# Side-chain changes in a minibinder against a DUF1905 domain-containing protein

The target was a DUF1905 domain-containing protein from Bacteroidota.

Target sequence: MKYQFSAKMWQHQATGGWYFVSLPKTFSKEIRGNLKWQEQGWGRMKAFAEIDQLKWETAIWFDTKLDTYILPIKAAIRKKRNLEIHQTMEITLFI

Starting binder, the first baseline: MSLDELFYEFIKESYEVYKKYIKDFDADIVLDFAEELEYQYENGKLSTPEEQIEALDNSIKFFEERSKSPIFKAFIEAMKKHKEKLLKLLQ

All structures and effects on binding were computed, not measured.

## Variant 1

The binder changes were Ile29 to Tyr and Arg66 to Tyr. Ile29, in helix 2, had touched target Trp18, Trp42 and Arg44, and Arg66, in helix 3, target Trp42. Predicted affinity decreased. Both tyrosines reached target Trp61, but binder Asp28 lost its salt bridge and binder Phe62 and Phe72 left target Trp42, suggesting that the rings displaced their neighbors.

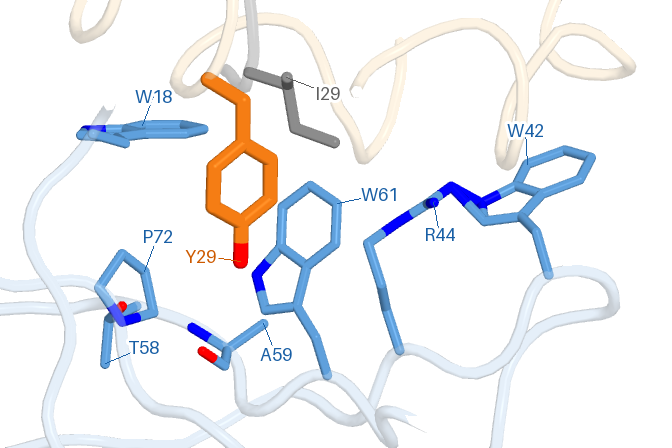
Ile29 to Tyr (old side chain gray, new orange) near target Trp18, Trp42, Arg44 and Trp61 (blue). Throughout, dashed lines are the polar contacts of just the one model drawn; the discussion ignores those that don't recur across predictions.

## Variant 2

Binder Arg66, resting on target Trp42, was changed to Lys, and Lys80, without a steady partner in helix 4, to Arg. Predicted binding was essentially unchanged. Both changes conserved charge, and Lys66 kept the tryptophan contact.

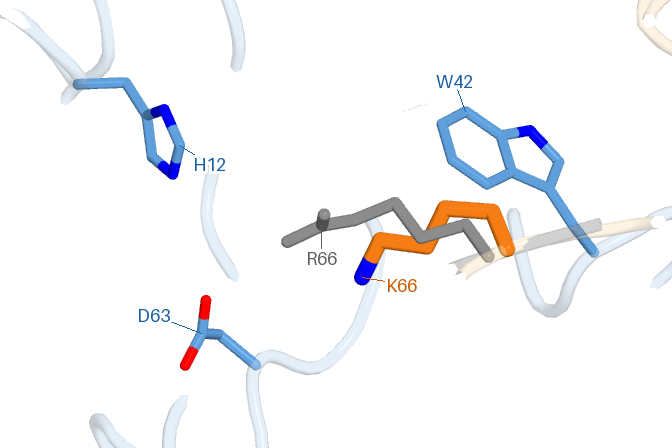
Arg66 to Lys beside target His12, Trp42 and Asp63.

## Variant 3

Gln40 to His was paired with Ala55 to Leu. Binder Gln40 had hydrogen-bonded to the backbone of target Gly16 and Gly17, while Ala55 lay against target Thr15. Predicted binding was reduced. His40 met target Tyr19 and Leu55 target Gly16, probably poor compensation for the lost hydrogen bonds.

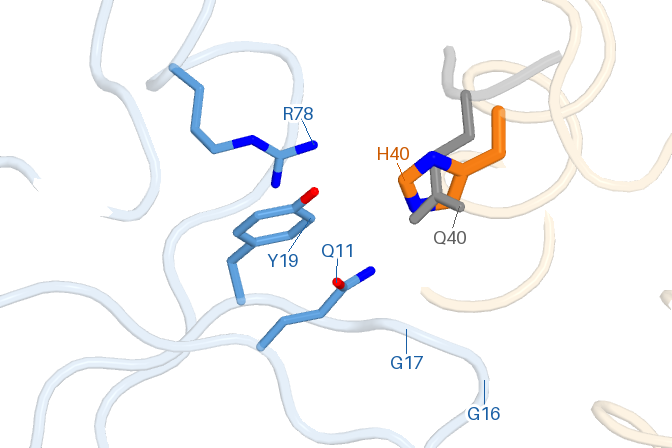
Binder Gln40 to His near target Gly16, Gly17 and Tyr19.

## Variant 4

This binder carried Glu36 to Gln and Glu51 to Phe. Glu36 had contacted target Trp18 and Tyr19 and formed a salt bridge with target Arg78; Glu51 only grazed target Thr15. Predicted affinity decreased sharply. Phe51 stayed peripheral, and Gln36 hydrogen-bonded to the arginine, so losing the charge pair was the likelier cause.

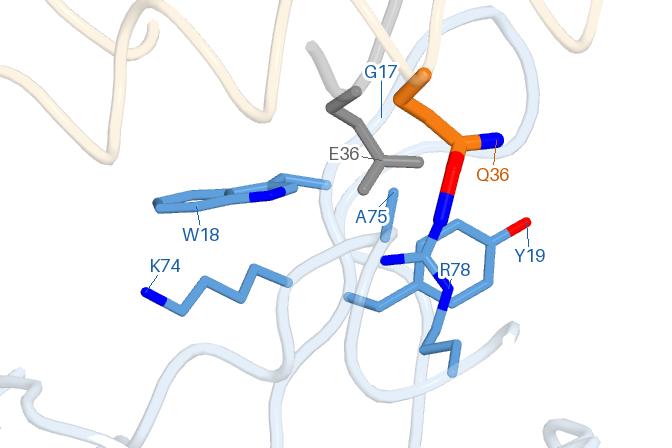
Glu36 to Gln near target Trp18, Tyr19 and Arg78.

## Variant 5

Binder Asp4 to Lys, off the interface in helix 1, accompanied Arg66 to Lys, against target Trp42. Predicted affinity stayed about level. Lys66 retained that contact, while binder Phe62 left target His12 and Trp42 at no evident cost.

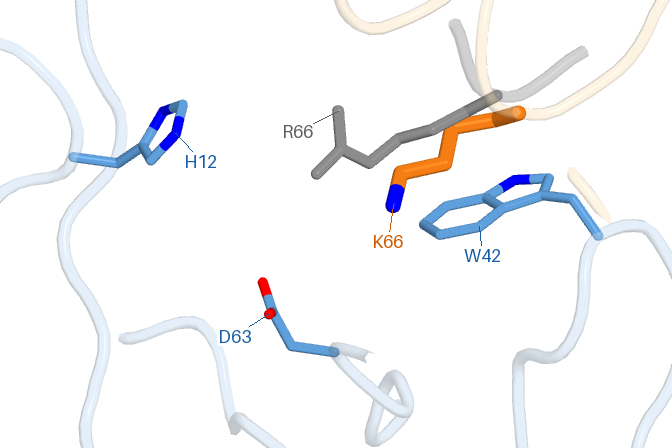
Arg66 to Lys with target His12 and Trp42.

## Variant 6

Binder Ile29, against target Trp18, Trp42 and Arg44, was changed to Val, and Ser59, lacking a steady contact in helix 3, to Asn. Predicted binding improved, and this became the baseline. Val29 kept only the arginine contact in this model, but binder Asn59 and Asn58 hydrogen-bonded to the target backbone at Gly16 and Thr15, respectively. Gripping this loop may have helped, although neither change was tested alone.

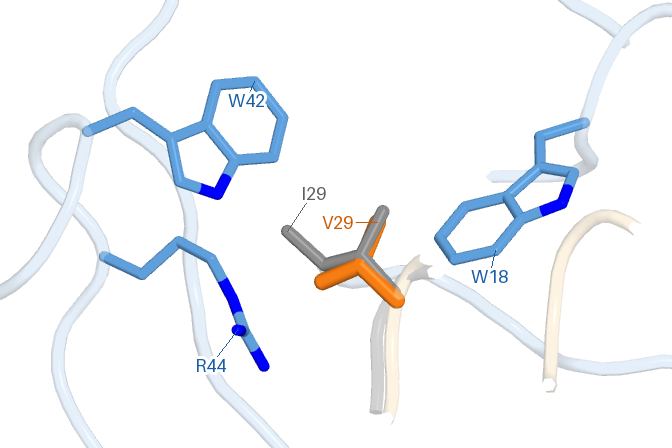
Ile29 to Val near target Trp18, Trp42 and Arg44.

## Variant 7

Phe25 to Glu was combined with Arg66 to Lys. Phe25, in a binder loop, had lain across target Gln40, Arg44 and Lys46; Arg66 had touched target Trp42 and Asp63. Predicted binding was largely unaffected. Lys66 kept both partners, and Glu25 made a backbone hydrogen bond to target Arg44, perhaps offsetting lost packing.

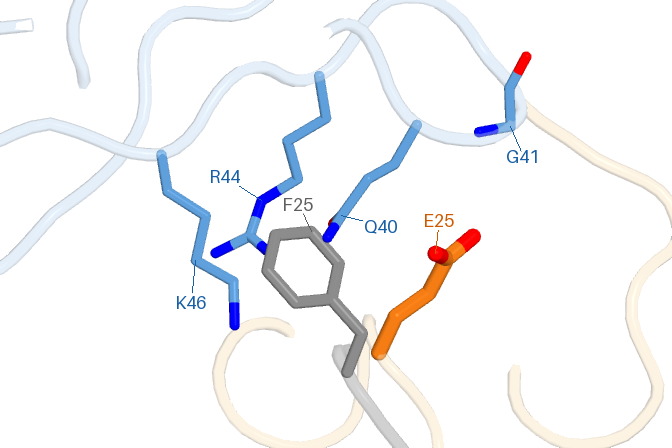
Phe25 to Glu near target Gln40, Arg44 and Lys46.

## Variant 8

Binder helix 3 received Ala55 to Glu and Asn59 to Asp, where the old residues had met target Thr15 and the Gly16 backbone, respectively. Predicted affinity decreased. Glu55 took up a hydrogen bond to that glycine, but Asp59 lost its own, possibly because aspartate lacks the amide donor.

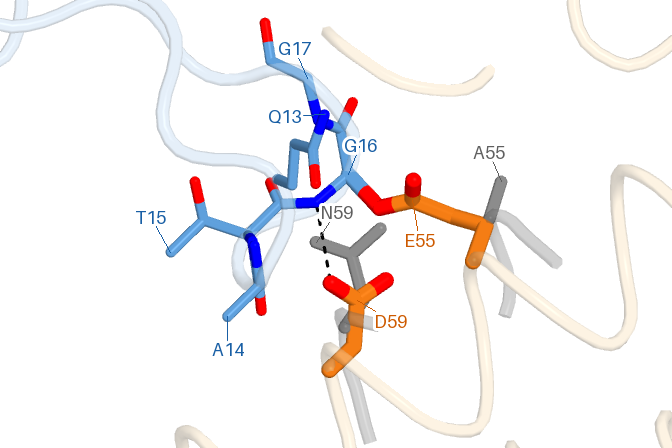
Ala55 to Glu and Asn59 to Asp beside target Thr15 and Gly16.

## Variant 9

Binder Phe33, lying on target Trp18, was changed to Thr, and Glu51, at the edge of target Thr15, to Leu. Predicted affinity increased, and both changes were carried forward. Leu51 remained marginal, while binder Glu54 gained a hydrogen bond to target Thr15. Thr33 both touched and hydrogen-bonded to the tryptophan, suggesting that a small hydroxyl side chain suited the indole.

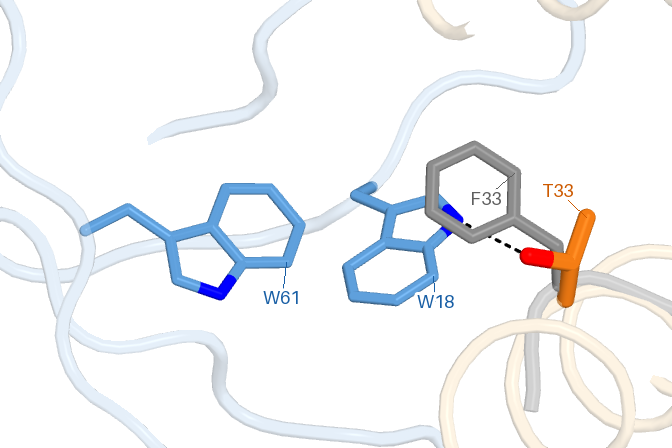
Phe33 to Thr near target Trp18 and Trp61.

## Variant 10

The binder changes were Glu36 to Leu and Arg66 to Lys. Glu36 had engaged target Tyr19 and Arg78, and Arg66 target Trp42. Predicted binding was greatly reduced. Lys66 held its contact and Leu36 lay against target Trp18 and Tyr19, but hydrophobic packing apparently could not replace the salt bridge.

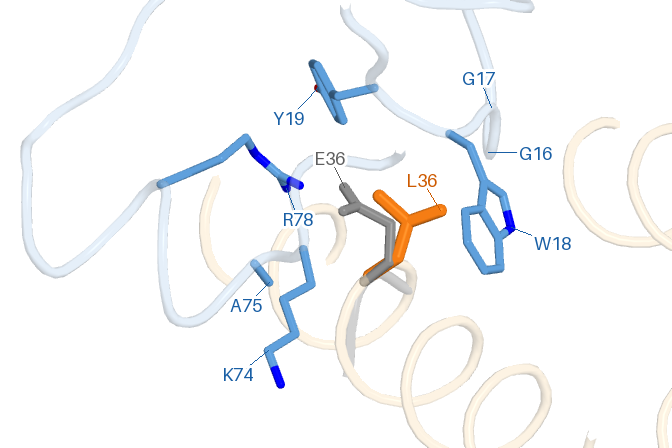
Glu36 to Leu near target Trp18, Tyr19 and Arg78.

## Variant 11

Binder Val29, now touching target Trp18 and Arg44, was changed to Phe, and Leu51, skimming target Thr15, back to Glu. Little difference in affinity was predicted. Glu51 stayed peripheral, and Phe29 settled against target Trp18, Trp42 and Trp61, which seemed to accommodate a ring without rewarding it.

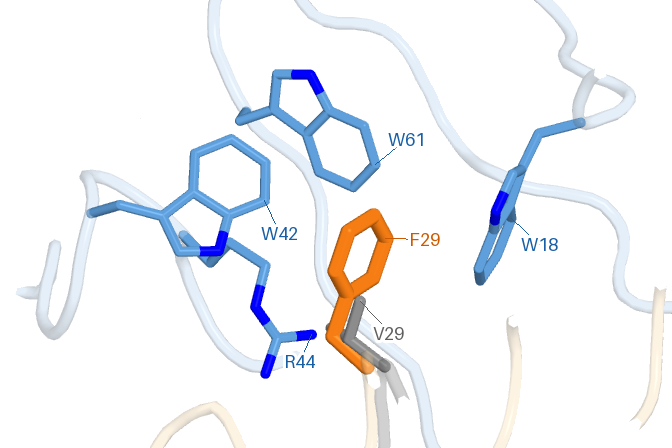
Val29 to Phe among target Trp18, Trp42 and Trp61.

## Variant 12

Binder Asn43 to Gln, at a helix 2 position without steady contacts, was joined by Arg66 to Lys, on target Trp42. Predicted binding improved, giving a new baseline. Neither residue gained a partner, but binder Phe25 and Asp28 bonded to target Lys46, and binder Glu42 formed a salt bridge with target Lys79. Any benefit was perhaps indirect, since contacts at the changed positions did not explain it.

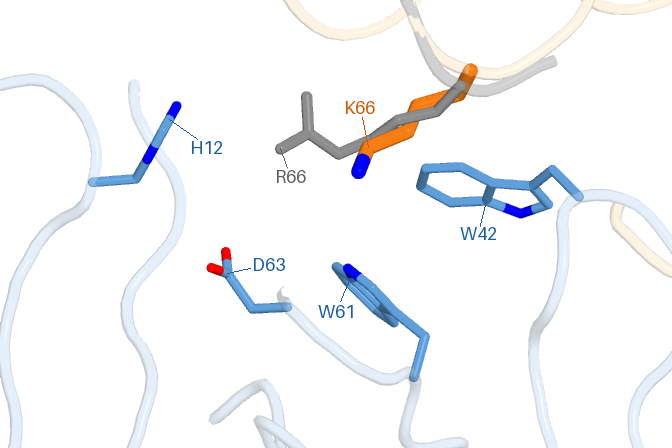
Arg66 to Lys near target Trp42, Trp61 and Asp63.

## Variant 13

This variant combined Asp28 to Glu with Gln40 to Asn. Binder Asp28 had formed salt bridges with target Arg44 and Lys46, and binder Gln40 hydrogen bonds with target Gly16 and Gly17. A large decrease in affinity was predicted. Glu28 kept only the arginine bridge, and Asn40, one methylene shorter, seemed unable to bond to the glycine backbone.

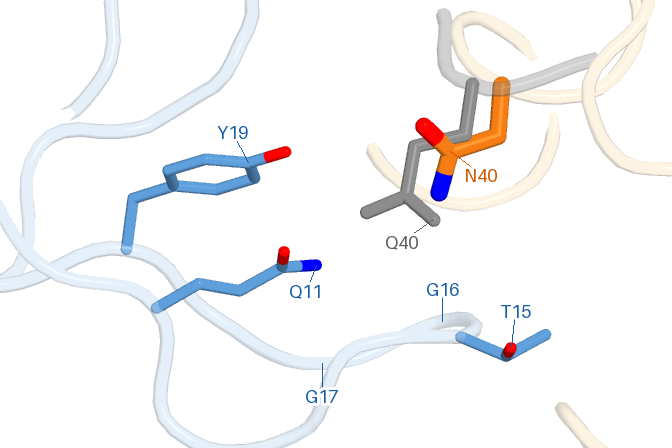
Binder Gln40 to Asn beside target Gly16 and Gly17.

## Variant 14

Binder Asp28, paired with target Arg44 and Lys46, was changed to Asn, and Leu51, scarcely reaching target Thr15, to Phe. Predicted binding was about the same. Phe51 stayed marginal and Asn28 lost both salt bridges. These thus appeared dispensable, pointing to binder Gln40 as the main loss in variant 13.

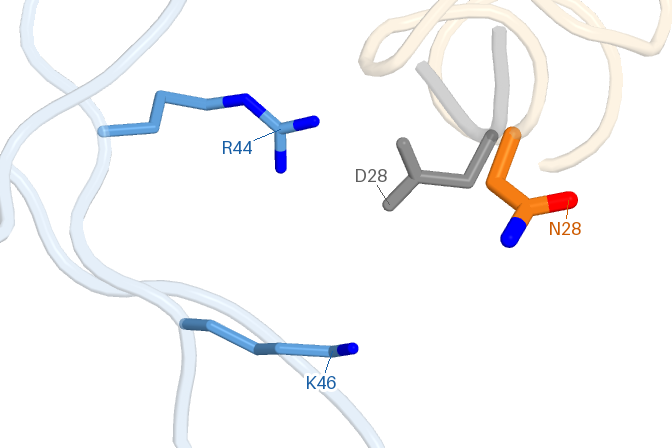
Asp28 to Asn near target Arg44 and Lys46.

## Variant 15

Binder helix 2 received Thr33 to Trp and Glu35 to Met. Thr33 had hydrogen-bonded to target Trp18, and Glu35 had brushed target Ala75. Predicted affinity decreased steeply. Met35 made no steady contact. Trp33 touched target Trp18 without the hydrogen bond, and its bulk may have pushed binder Val29 off that ring.

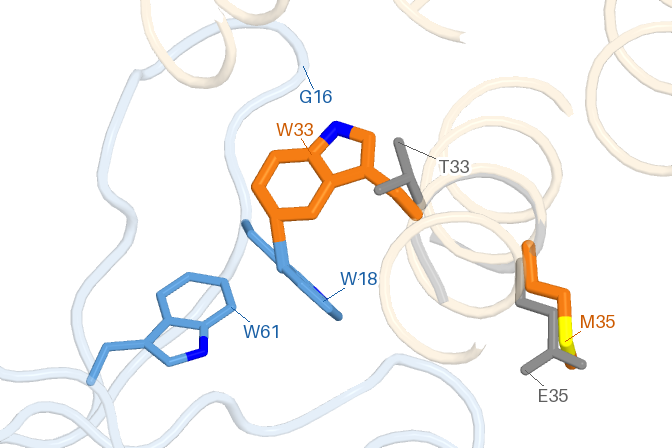
Thr33 to Trp and Glu35 to Met with target Trp18 and Trp61.

## Variant 16

Glu36 to Val came with Tyr39 to Asp. Binder Glu36 had engaged target Tyr19 and Arg78, and Tyr39 had covered target Ala75 and Lys79. Predicted binding was much reduced. Val36 hardly reached the target, and although Asp39 took over the arginine salt bridge, this apparently did not make up for the lost contacts.

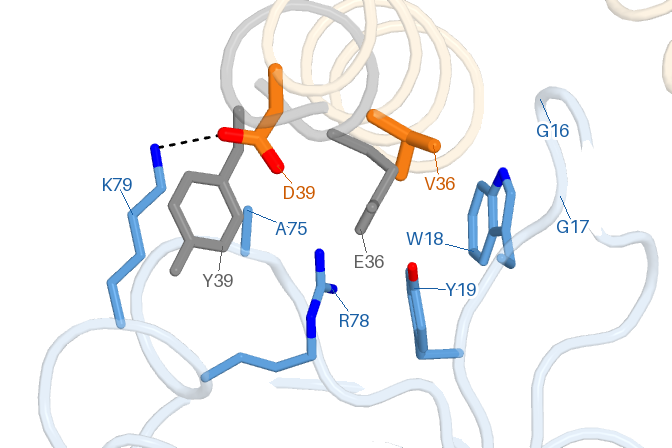
Glu36 to Val and Tyr39 to Asp near target Tyr19, Ala75, Arg78 and Lys79.

## Variant 17

The binder changes were Phe25 to Glu and Ala55 to His. Phe25 had spanned target Gln40, Arg44 and Lys46, and Ala55 had touched target Thr15. Predicted affinity decreased strongly. Glu25 kept only a backbone hydrogen bond to target Arg44, while His55 moved onto target Gly16 and binder Leu37 and Glu54 lost contacts with that loop. Because variant 7 had tolerated Glu25, albeit on an earlier baseline, crowding by histidine was a plausible cause.

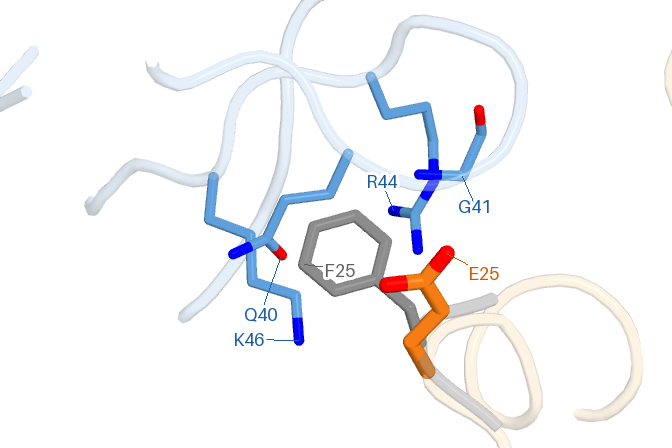
Phe25 to Glu beside target Gln40, Arg44 and Lys46.

## What the predictions favored

The best design was variant 12, with predicted binding greatly improved over the start. It carried Ile29 to Val, Phe33 to Thr, Asn43 to Gln, Glu51 to Leu, Ser59 to Asn and Arg66 to Lys.

Final binder: MSLDELFYEFIKESYEVYKKYIKDFDADVVLDTAEELEYQYEQGKLSTPELQIEALDNNIKFFEEKSKSPIFKAFIEAMKKHKEKLLKLLQ

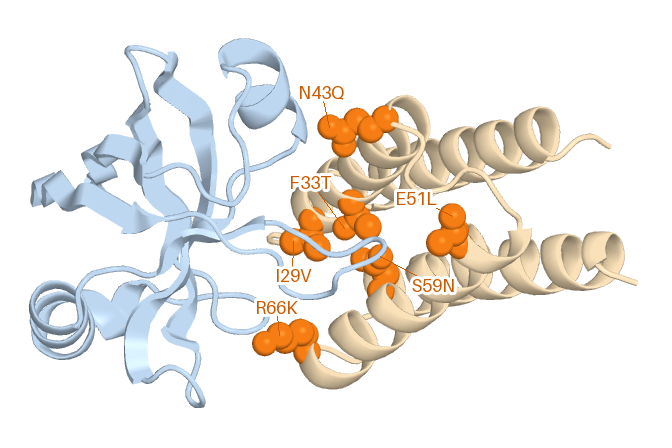
The final complex, with the target pale blue, the binder pale orange and changed side chains as orange spheres.

Because changes came in pairs, preferences at single positions were inferred. On binder helix 2, the predictions favored Glu36 for its salt bridge to target Arg78, Gln40 for its reach to the target Gly16 and Gly17 backbone, and a small, hydrogen-bonding Thr33 against target Trp18, with Tyr39 covering target Ala75 and Lys79. On helix 3, they favored a compact Ala55 and the amide of Asn59 beside target Thr15 and Gly16. Binder positions 28, 29, 51 and 66 tolerated some variation. The predictions argued against removing the charge at binder position 36, replacing glutamine at 40, enlarging 33 or 55, placing an acid at 59, or putting tyrosines at both 29 and 66.